# Fitting a nanobody to a DUF721 protein

The surface covered by this nanobody is mostly helical, with leucines, isoleucines and prolines set among polar and charged side chains. It belongs to a DUF721 domain-containing protein from *Thermoflexibacter ruber*. No binding was measured: every structure and outcome here came from a prediction.

Target sequence: MRQSEVSSLGEAIDAYLKAYRLKDRYQEAGIVVSWTELMGAPIARYTQRIFIKNKTLFVEISSAPLKNELLMSKNQIIKILNQNAGGNLVEEVIFL

Starting nanobody: QVQLVESGGGLVQAGGSLRLSCAASGSISSINVYGWYRQAPGKQRDFLAVILSAGGTDYADSVKGRFTISRDNAKNTAYLQMNSLKVEDTAVYYCAAIQYVGGRFEYWGQGTQVTVSS

A model of the two together, with the target as the first chain:
Amino acid sequence: MRQSEVSSLGEAIDAYLKAYRLKDRYQEAGIVVSWTELMGAPIARYTQRIFIKNKTLFVEISSAPLKNELLMSKNQIIKILNQNAGGNLVEEVIFL
Amino acid sequence: QVQLVESGGGLVQAGGSLRLSCAASGSISSINVYGWYRQAPGKQRDFLAVILSAGGTDYADSVKGRFTISRDNAKNTAYLQMNSLKVEDTAVYYCAAIQYVGGRFEYWGQGTQVTVSS
């Protein structure tokens, strides 16, 4: 019996994220707190989802204009996140 | 370091209008985002409006249609035009700014009092 894990692309993505989330849940919690505190209230308002995979931080931003604004400052954002973490936690940021 | 100074607050009758200004000074390269917030005594600080460097805006539902945020990049100043003011708009109004240069992004002003009387 073929399970329906691929009955839609959305279901396949959710299953992958669930498995990956269990592995990285601890690390993700620390990143979420840092993002909110460092980026400030105007940015945190539009941040829907944050997770990290292979030192790439994925940030879902619900405002396309804000997403474009953040992209222009990506390198500075990576720098301050890593400075706050005391290490090389993030090498890349992708805005979803 | 960036300093923000709000001005334009005061006493106004219900139904009236005020325009607040937020002047940024100091080590300014380019302010990416301005935001307006308010805090009434004993309450949490509430989001009101945000404006991006390209001019995109968003508003809290409670002020949509009554408040308008704008910015003048040449003056490093943001504005909040407040129309149809209500007694419940009475609060200290704060400006926030974000500049993605240096180690700190977010800056806040000291606040300006707006009091709406019936």

Numbering runs sequentially along each chain, without an antibody numbering scheme. Each variant was compared with the best so far, called the working design. At first this was the starting nanobody, which could not be placed reliably on the target.

## 1. Tyr100→Gly/Gly103→Ala

These substitutions removed a ring and added a methyl group in CDR3, the third binding loop, where neither original residue had dependable contacts. With both made, the binder was predicted to bind worse. Its position stayed uncertain, leaving no contacts to explain why.

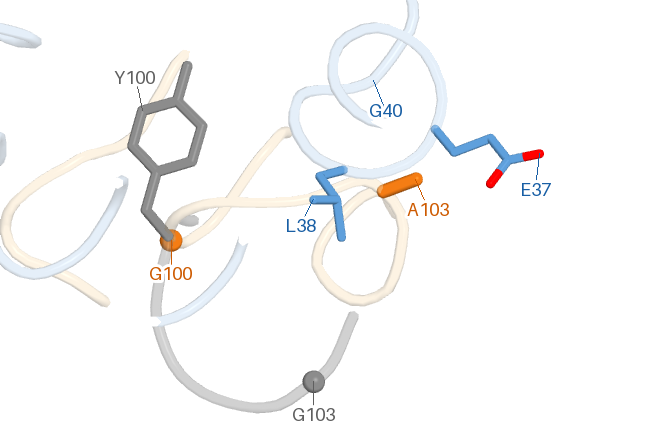
Tyr100→Gly/Gly103→Ala with the old binder overlaid on the new pose, showing old side chains in gray, new ones in orange and target Glu37, Leu38 and Gly40 in blue. In every panel, a dashed line is a polar contact in that particular model; the discussion ignores those that don't recur across predictions.

## 2. Tyr100→His/Phe105→Tyr

Two CDR3 aromatics, neither with known partners, were exchanged for more polar rings. The prediction placed this variant below the working design, again without a trustworthy pose.

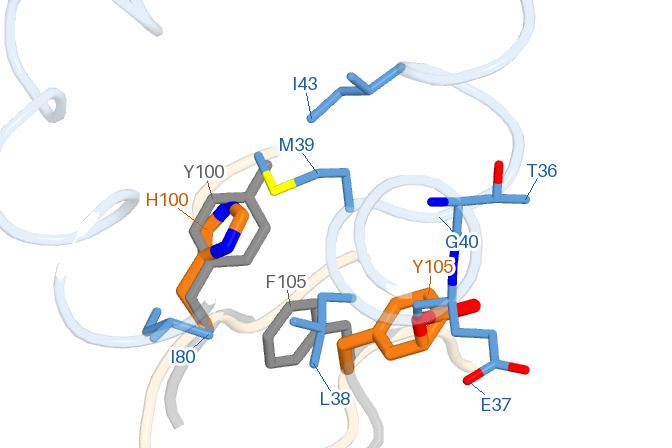
Tyr100→His/Phe105→Tyr near target Leu38, Met39 and Ile43, with the old binder overlaid on the new pose.

## 3. Ile98→Trp/Val101→Trp

Two branched CDR3 residues with no established contacts became tryptophans. In simulations of the complex, the variant was predicted to bind less favorably than the working design. The added bulk brought no clear docking arrangement.

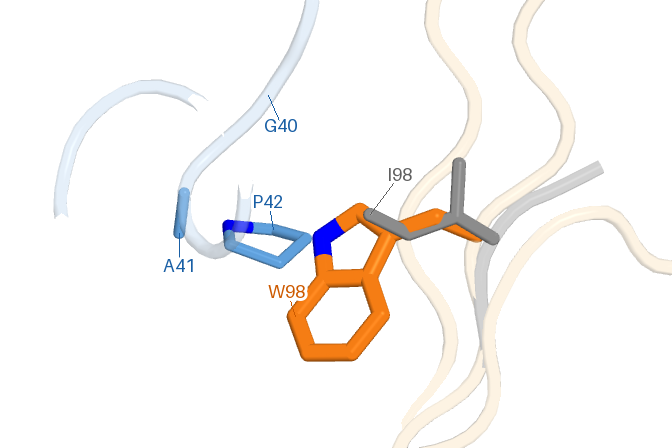
Ile98→Trp near target Gly40, Ala41 and Pro42, with the old binder overlaid on the new pose.

## 4. Phe105→Leu/Glu106→Pro

This pair removed a ring and a charge late in CDR3, where contacts were still unknown. Predicted affinity diminished. Proline restricts the backbone, but with the pose unresolved, the cause remained open.

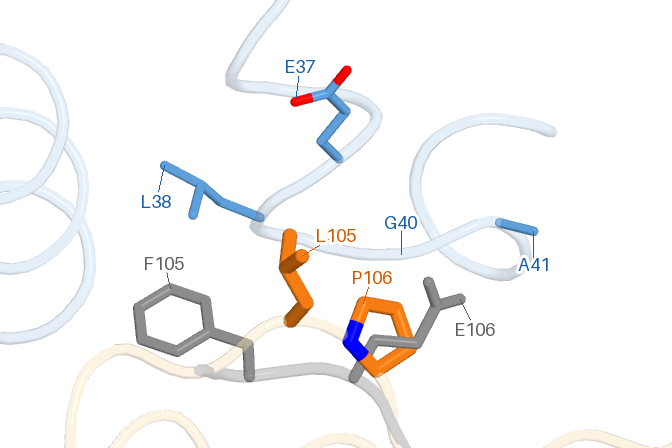
Phe105→Leu/Glu106→Pro near target Leu38, Gly40 and Ala41, with the old binder overlaid on the new pose.

## 5. Val101→Gln/Gly103→Ala

In the still unplaced CDR3, a valine became polar and a glycine gained a methyl group. Carrying both, the binder formed a stronger predicted interaction, and this became the working design.

A credible pose emerged, with Gln101 grazing target Gln76 and Ala103 grazing target Ile80. Such light contacts explained little, so the pair may have acted through loop shape. Ala103 had also appeared in variant 1, and neither substitution could be credited alone.

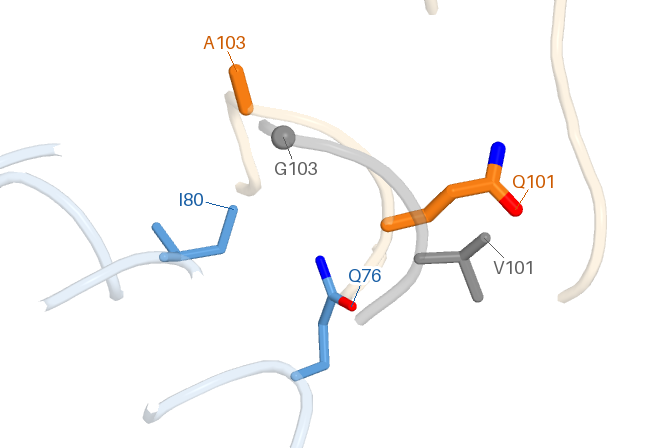
Val101→Gln/Gly103→Ala beside target Gln76 and Ile80.

## 6. Gln101→Gly/Phe105→Tyr

Gln101 only brushed target Gln76, whereas Phe105 lay against target Leu38, Met39, Gln76, Ile77 and Ile80. Here the substitutions sharply lowered predicted binding, and the pose became unreliable. A hydroxyl may have suited that largely greasy patch poorly, or glycine may have loosened the loop.

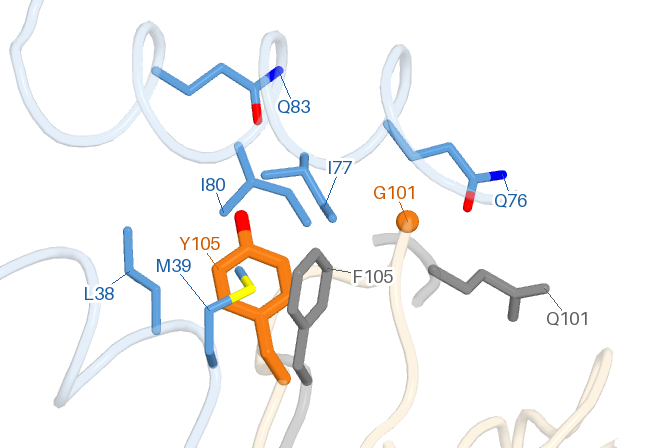
Gln101→Gly/Phe105→Tyr with target Leu38, Met39, Gln76, Ile77 and Ile80.

## 7. Phe105→Gly

This substitution stripped the ring from the same patch and changed nothing else. Without it, the binder was expected to bind worse. Gly105 held no lasting contact, and framework Tyr37 lost its packing on target Ala41. The ring probably served as a hydrophobic anchor.

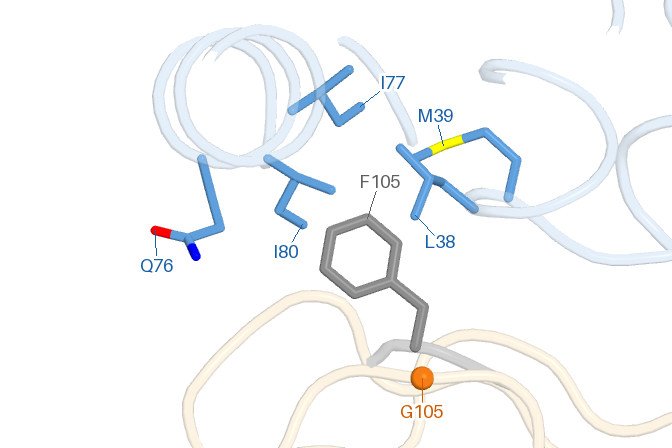
Phe105→Gly beside target Leu38, Met39, Gln76, Ile77 and Ile80.

## 8. Asp58→Glu/Gly102→Asp

In CDR2, Asp58 packed against and hydrogen-bonded to target Tyr46, while the backbone of CDR3 Gly102 hydrogen-bonded to target Gln76. The prediction put the variant far below the working design, with no dependable pose. The longer acid may have overshot the tyrosine, or replacing glycine may have strained the loop.

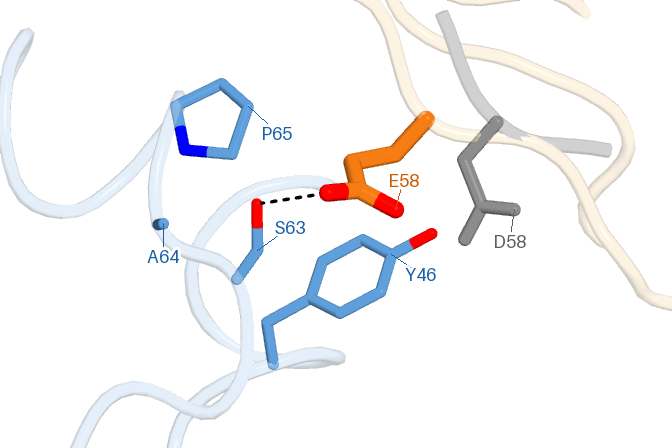
Asp58→Glu near target Tyr46, Ser63 and Pro65.

## 9. Val33→Ile/Gly56→Asp

Val33 in CDR1 just reached target Pro42 and Ile43, and Gly56 in CDR2 had no consistent partner. In simulations, this variant was predicted to bind far more favorably, and it became the working design.

Ile33 packed on target Ile43, and Asp56 on target Pro65. Binder Ser53 gained a backbone hydrogen bond to target Glu69, Tyr100 moved from target Met39 to Glu69, and Phe105 formed a backbone-to-backbone bond with target Leu38, although binder Tyr37 left target Ala41. The larger side chains plausibly filled gaps and reseated the binder, but their shares could not be separated.

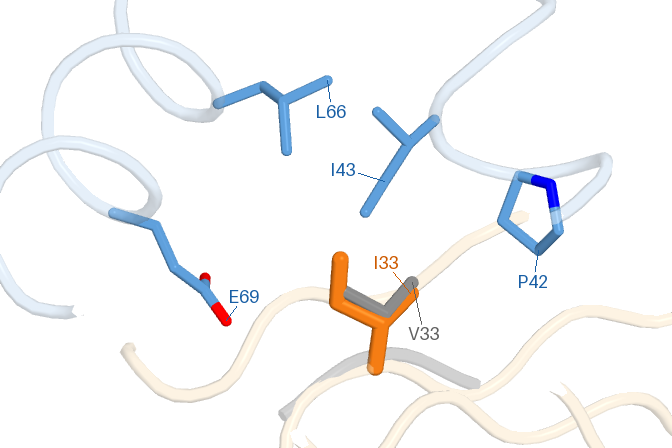
Val33→Ile with target Pro42, Ile43, Leu66 and Glu69.

## 10. Ala103→Asp/Glu106→Thr

Ala103 skimmed target Leu38 and Ile80. Glu106 rested on target Gly40 and hydrogen-bonded to the backbone of target Ala41. Predicted affinity fell steeply with this pair.

Asp103 only grazed target Gln83, and Thr106 bonded to the Gly40 backbone instead. Binder Tyr37 and Ile98 gained packing, but the backbone bonds from Ser53 and Phe105 disappeared. A charge near nonpolar residues, or shorter reach at 106, could have shifted the binder.

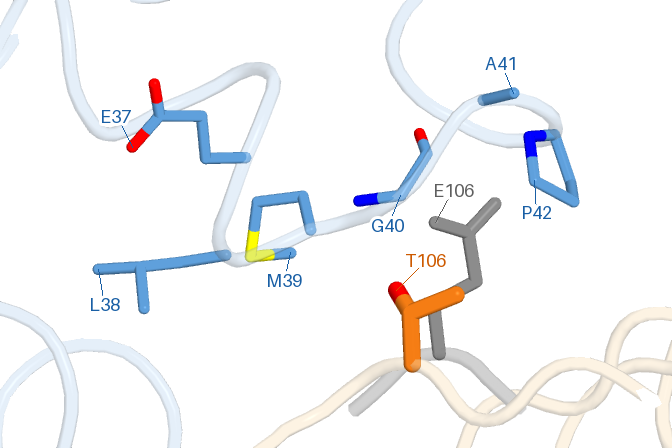
Glu106→Thr beside target Gly40, Ala41 and Pro42.

## 11. Leu52→Val/Ser53→Asn

In CDR2, Leu52 covered target Pro65 and Leu66, and Ser53 hydrogen-bonded to target Glu69 through both backbone and side chain. With these substitutions, the modelled interaction was weaker than the working design's.

Val52 kept leucine's partners and added Glu69, but Asn53 retained only the backbone bond. Binder Asn32 and Ile33 gained contacts, while Tyr100 left Glu69 and target Tyr46 lost its packing with Val50 and hydrogen bond with Asp58. Those losses apparently outweighed the gains.

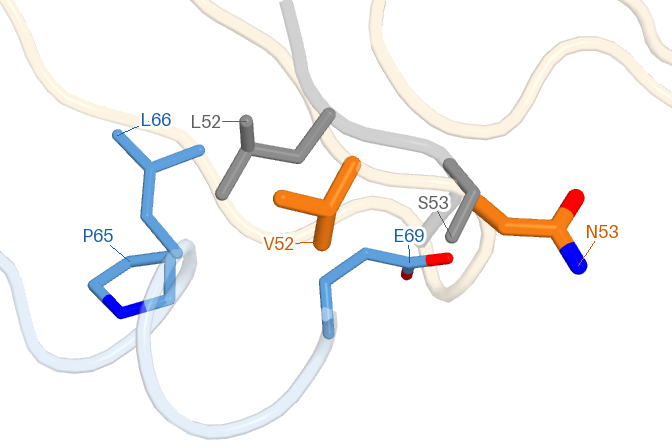
Leu52→Val/Ser53→Asn with target Pro65, Leu66 and Glu69.

## 12. Arg104→Val

Arg104 in CDR3 hydrogen-bonded to the backbone of target Glu37. Here valine greatly reduced computed binding.

Val104 packed on target Leu38 and Met39, but binder Phe105 lost its backbone bond to Leu38, and Tyr100 traded target Glu69 and Leu70 for Ile43. Arginine's long polar reach may have held the loop in register, which extra hydrophobic contact could not replace.

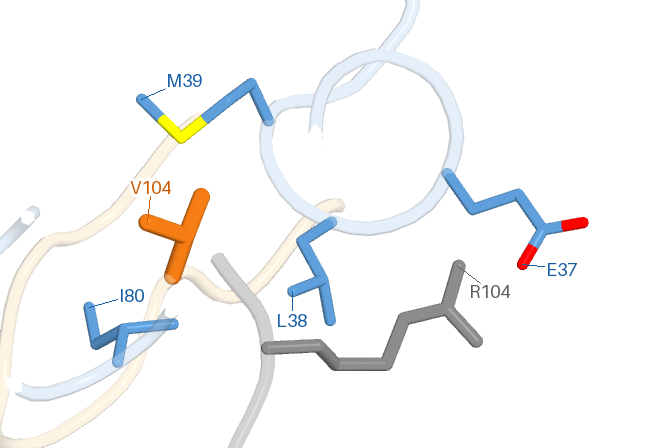
Arg104→Val beside target Glu37, Leu38 and Met39.

## 13. Tyr100→Asn

Tyr100 lay across target Glu69, Leu70 and Ser73. With asparagine there, the binder was predicted to bind much worse, and it could no longer be placed with confidence. A small amide probably could not cover the helix as the ring had, consistent with the earlier pairs containing Gly100 or His100.

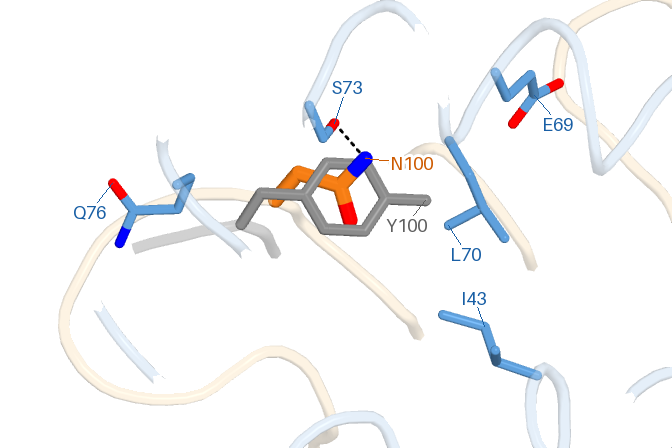
Tyr100→Asn near target Glu69, Leu70 and Ser73.

## 14. Tyr100→Phe

This substitution removed only the hydroxyl from the ring lying on target Glu69, Leu70 and Ser73. The prediction placed it above the working design, which it replaced.

Phe100 kept Leu70 and Ser73, left Glu69 and reached target Ile43 and Ile77. Binder Tyr37 regained target Ala41, and Phe105 regained target Gln76 while losing its backbone bond to Leu38. Shedding the polar tip probably let the ring settle among the nonpolar side chains.

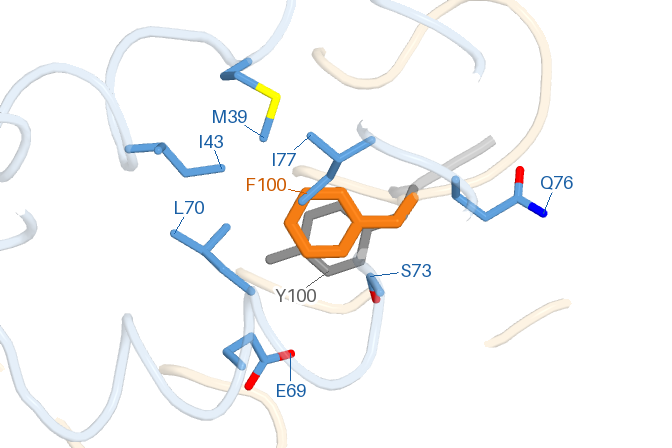
Tyr100→Phe with target Ile43, Leu70, Ser73 and Ile77.

## 15. Leu52→Trp/Asp58→Tyr

Large aromatics replaced Leu52, which sat on target Pro65 and Leu66, and Asp58, the hydrogen-bond partner of target Tyr46. In simulations, the variant had far less favorable predicted binding and no reliable pose. Crowding or loss of that bond could have been responsible.

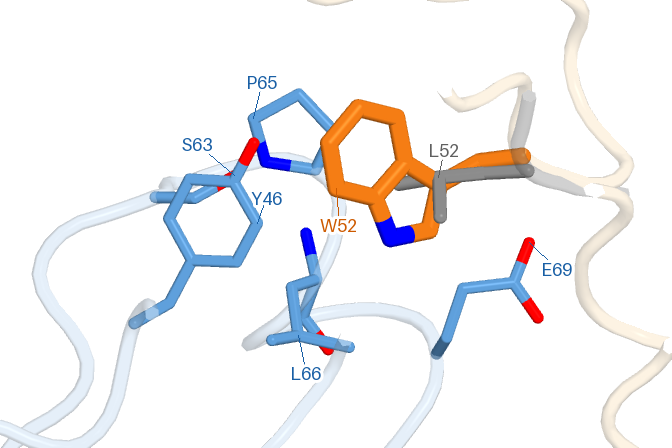
Leu52→Trp near target Pro65, Leu66 and Glu69.

## 16. Ser53→Thr/Phe105→Leu

Ser53 made its hydrogen bonds to target Glu69, and Phe105 packed on target Met39, Gln76, Ile77 and Ile80. Predicted affinity declined relative to the working design.

Thr53 preserved the bonds. Leu105 touched target Leu38, Met39 and Ile80 but missed Gln76 and Ile77. Its shorter reach was the likelier cause, though threonine's extra methyl could not be ruled out.

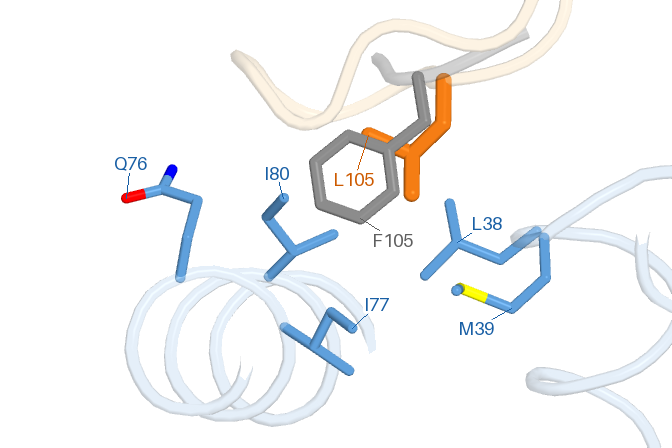
Phe105→Leu beside target Leu38, Met39, Gln76, Ile77 and Ile80.

## What this target wants from a binder

The best design was variant 14, carrying Val33→Ile/Gly56→Asp/Tyr100→Phe/Val101→Gln/Gly103→Ala. It had a confidently modelled interface and far better predicted binding than the start.

Final nanobody: QVQLVESGGGLVQAGGSLRLSCAASGSISSINIYGWYRQAPGKQRDFLAVILSAGDTDYADSVKGRFTISRDNAKNTAYLQMNSLKVEDTAVYYCAAIQFQGARFEYWGQGTQVTVSS

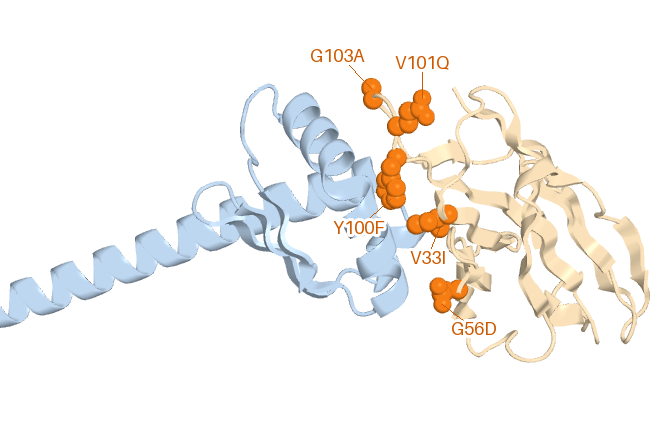
The final complex, with the target in pale blue, the binder in pale orange and side chains that differ from the start as orange spheres.

The predictions favored two nonpolar rings in CDR3: Phe100 against target Ile43, Leu70, Ser73 and Ile77, and Phe105 against target Met39, Gln76, Ile77 and Ile80. Binder Ile33 and Leu52 added aliphatic packing on target Ile43 and on Pro65 and Leu66, respectively, with Asp56 also against Pro65. Binder Tyr37, Ile98 and Trp108 covered the target's Ala41 and Pro42 between them.

Around this core, the favored design supplied hydrogen-bond partners: Asn32 and Ser53 for target Glu69, Asp58 for target Tyr46, and Glu106 for the target's Ala41 backbone. The predictions also preferred Arg104 to valine, and supported Gln101 and Ala103 as a pair.

They argued against shrinking either ring or making it more polar. On the weaker evidence of paired substitutions, they also disfavored acids at binder positions 102 and 103, larger residues at 53 and 58, and tryptophan at 52, 98 or 101.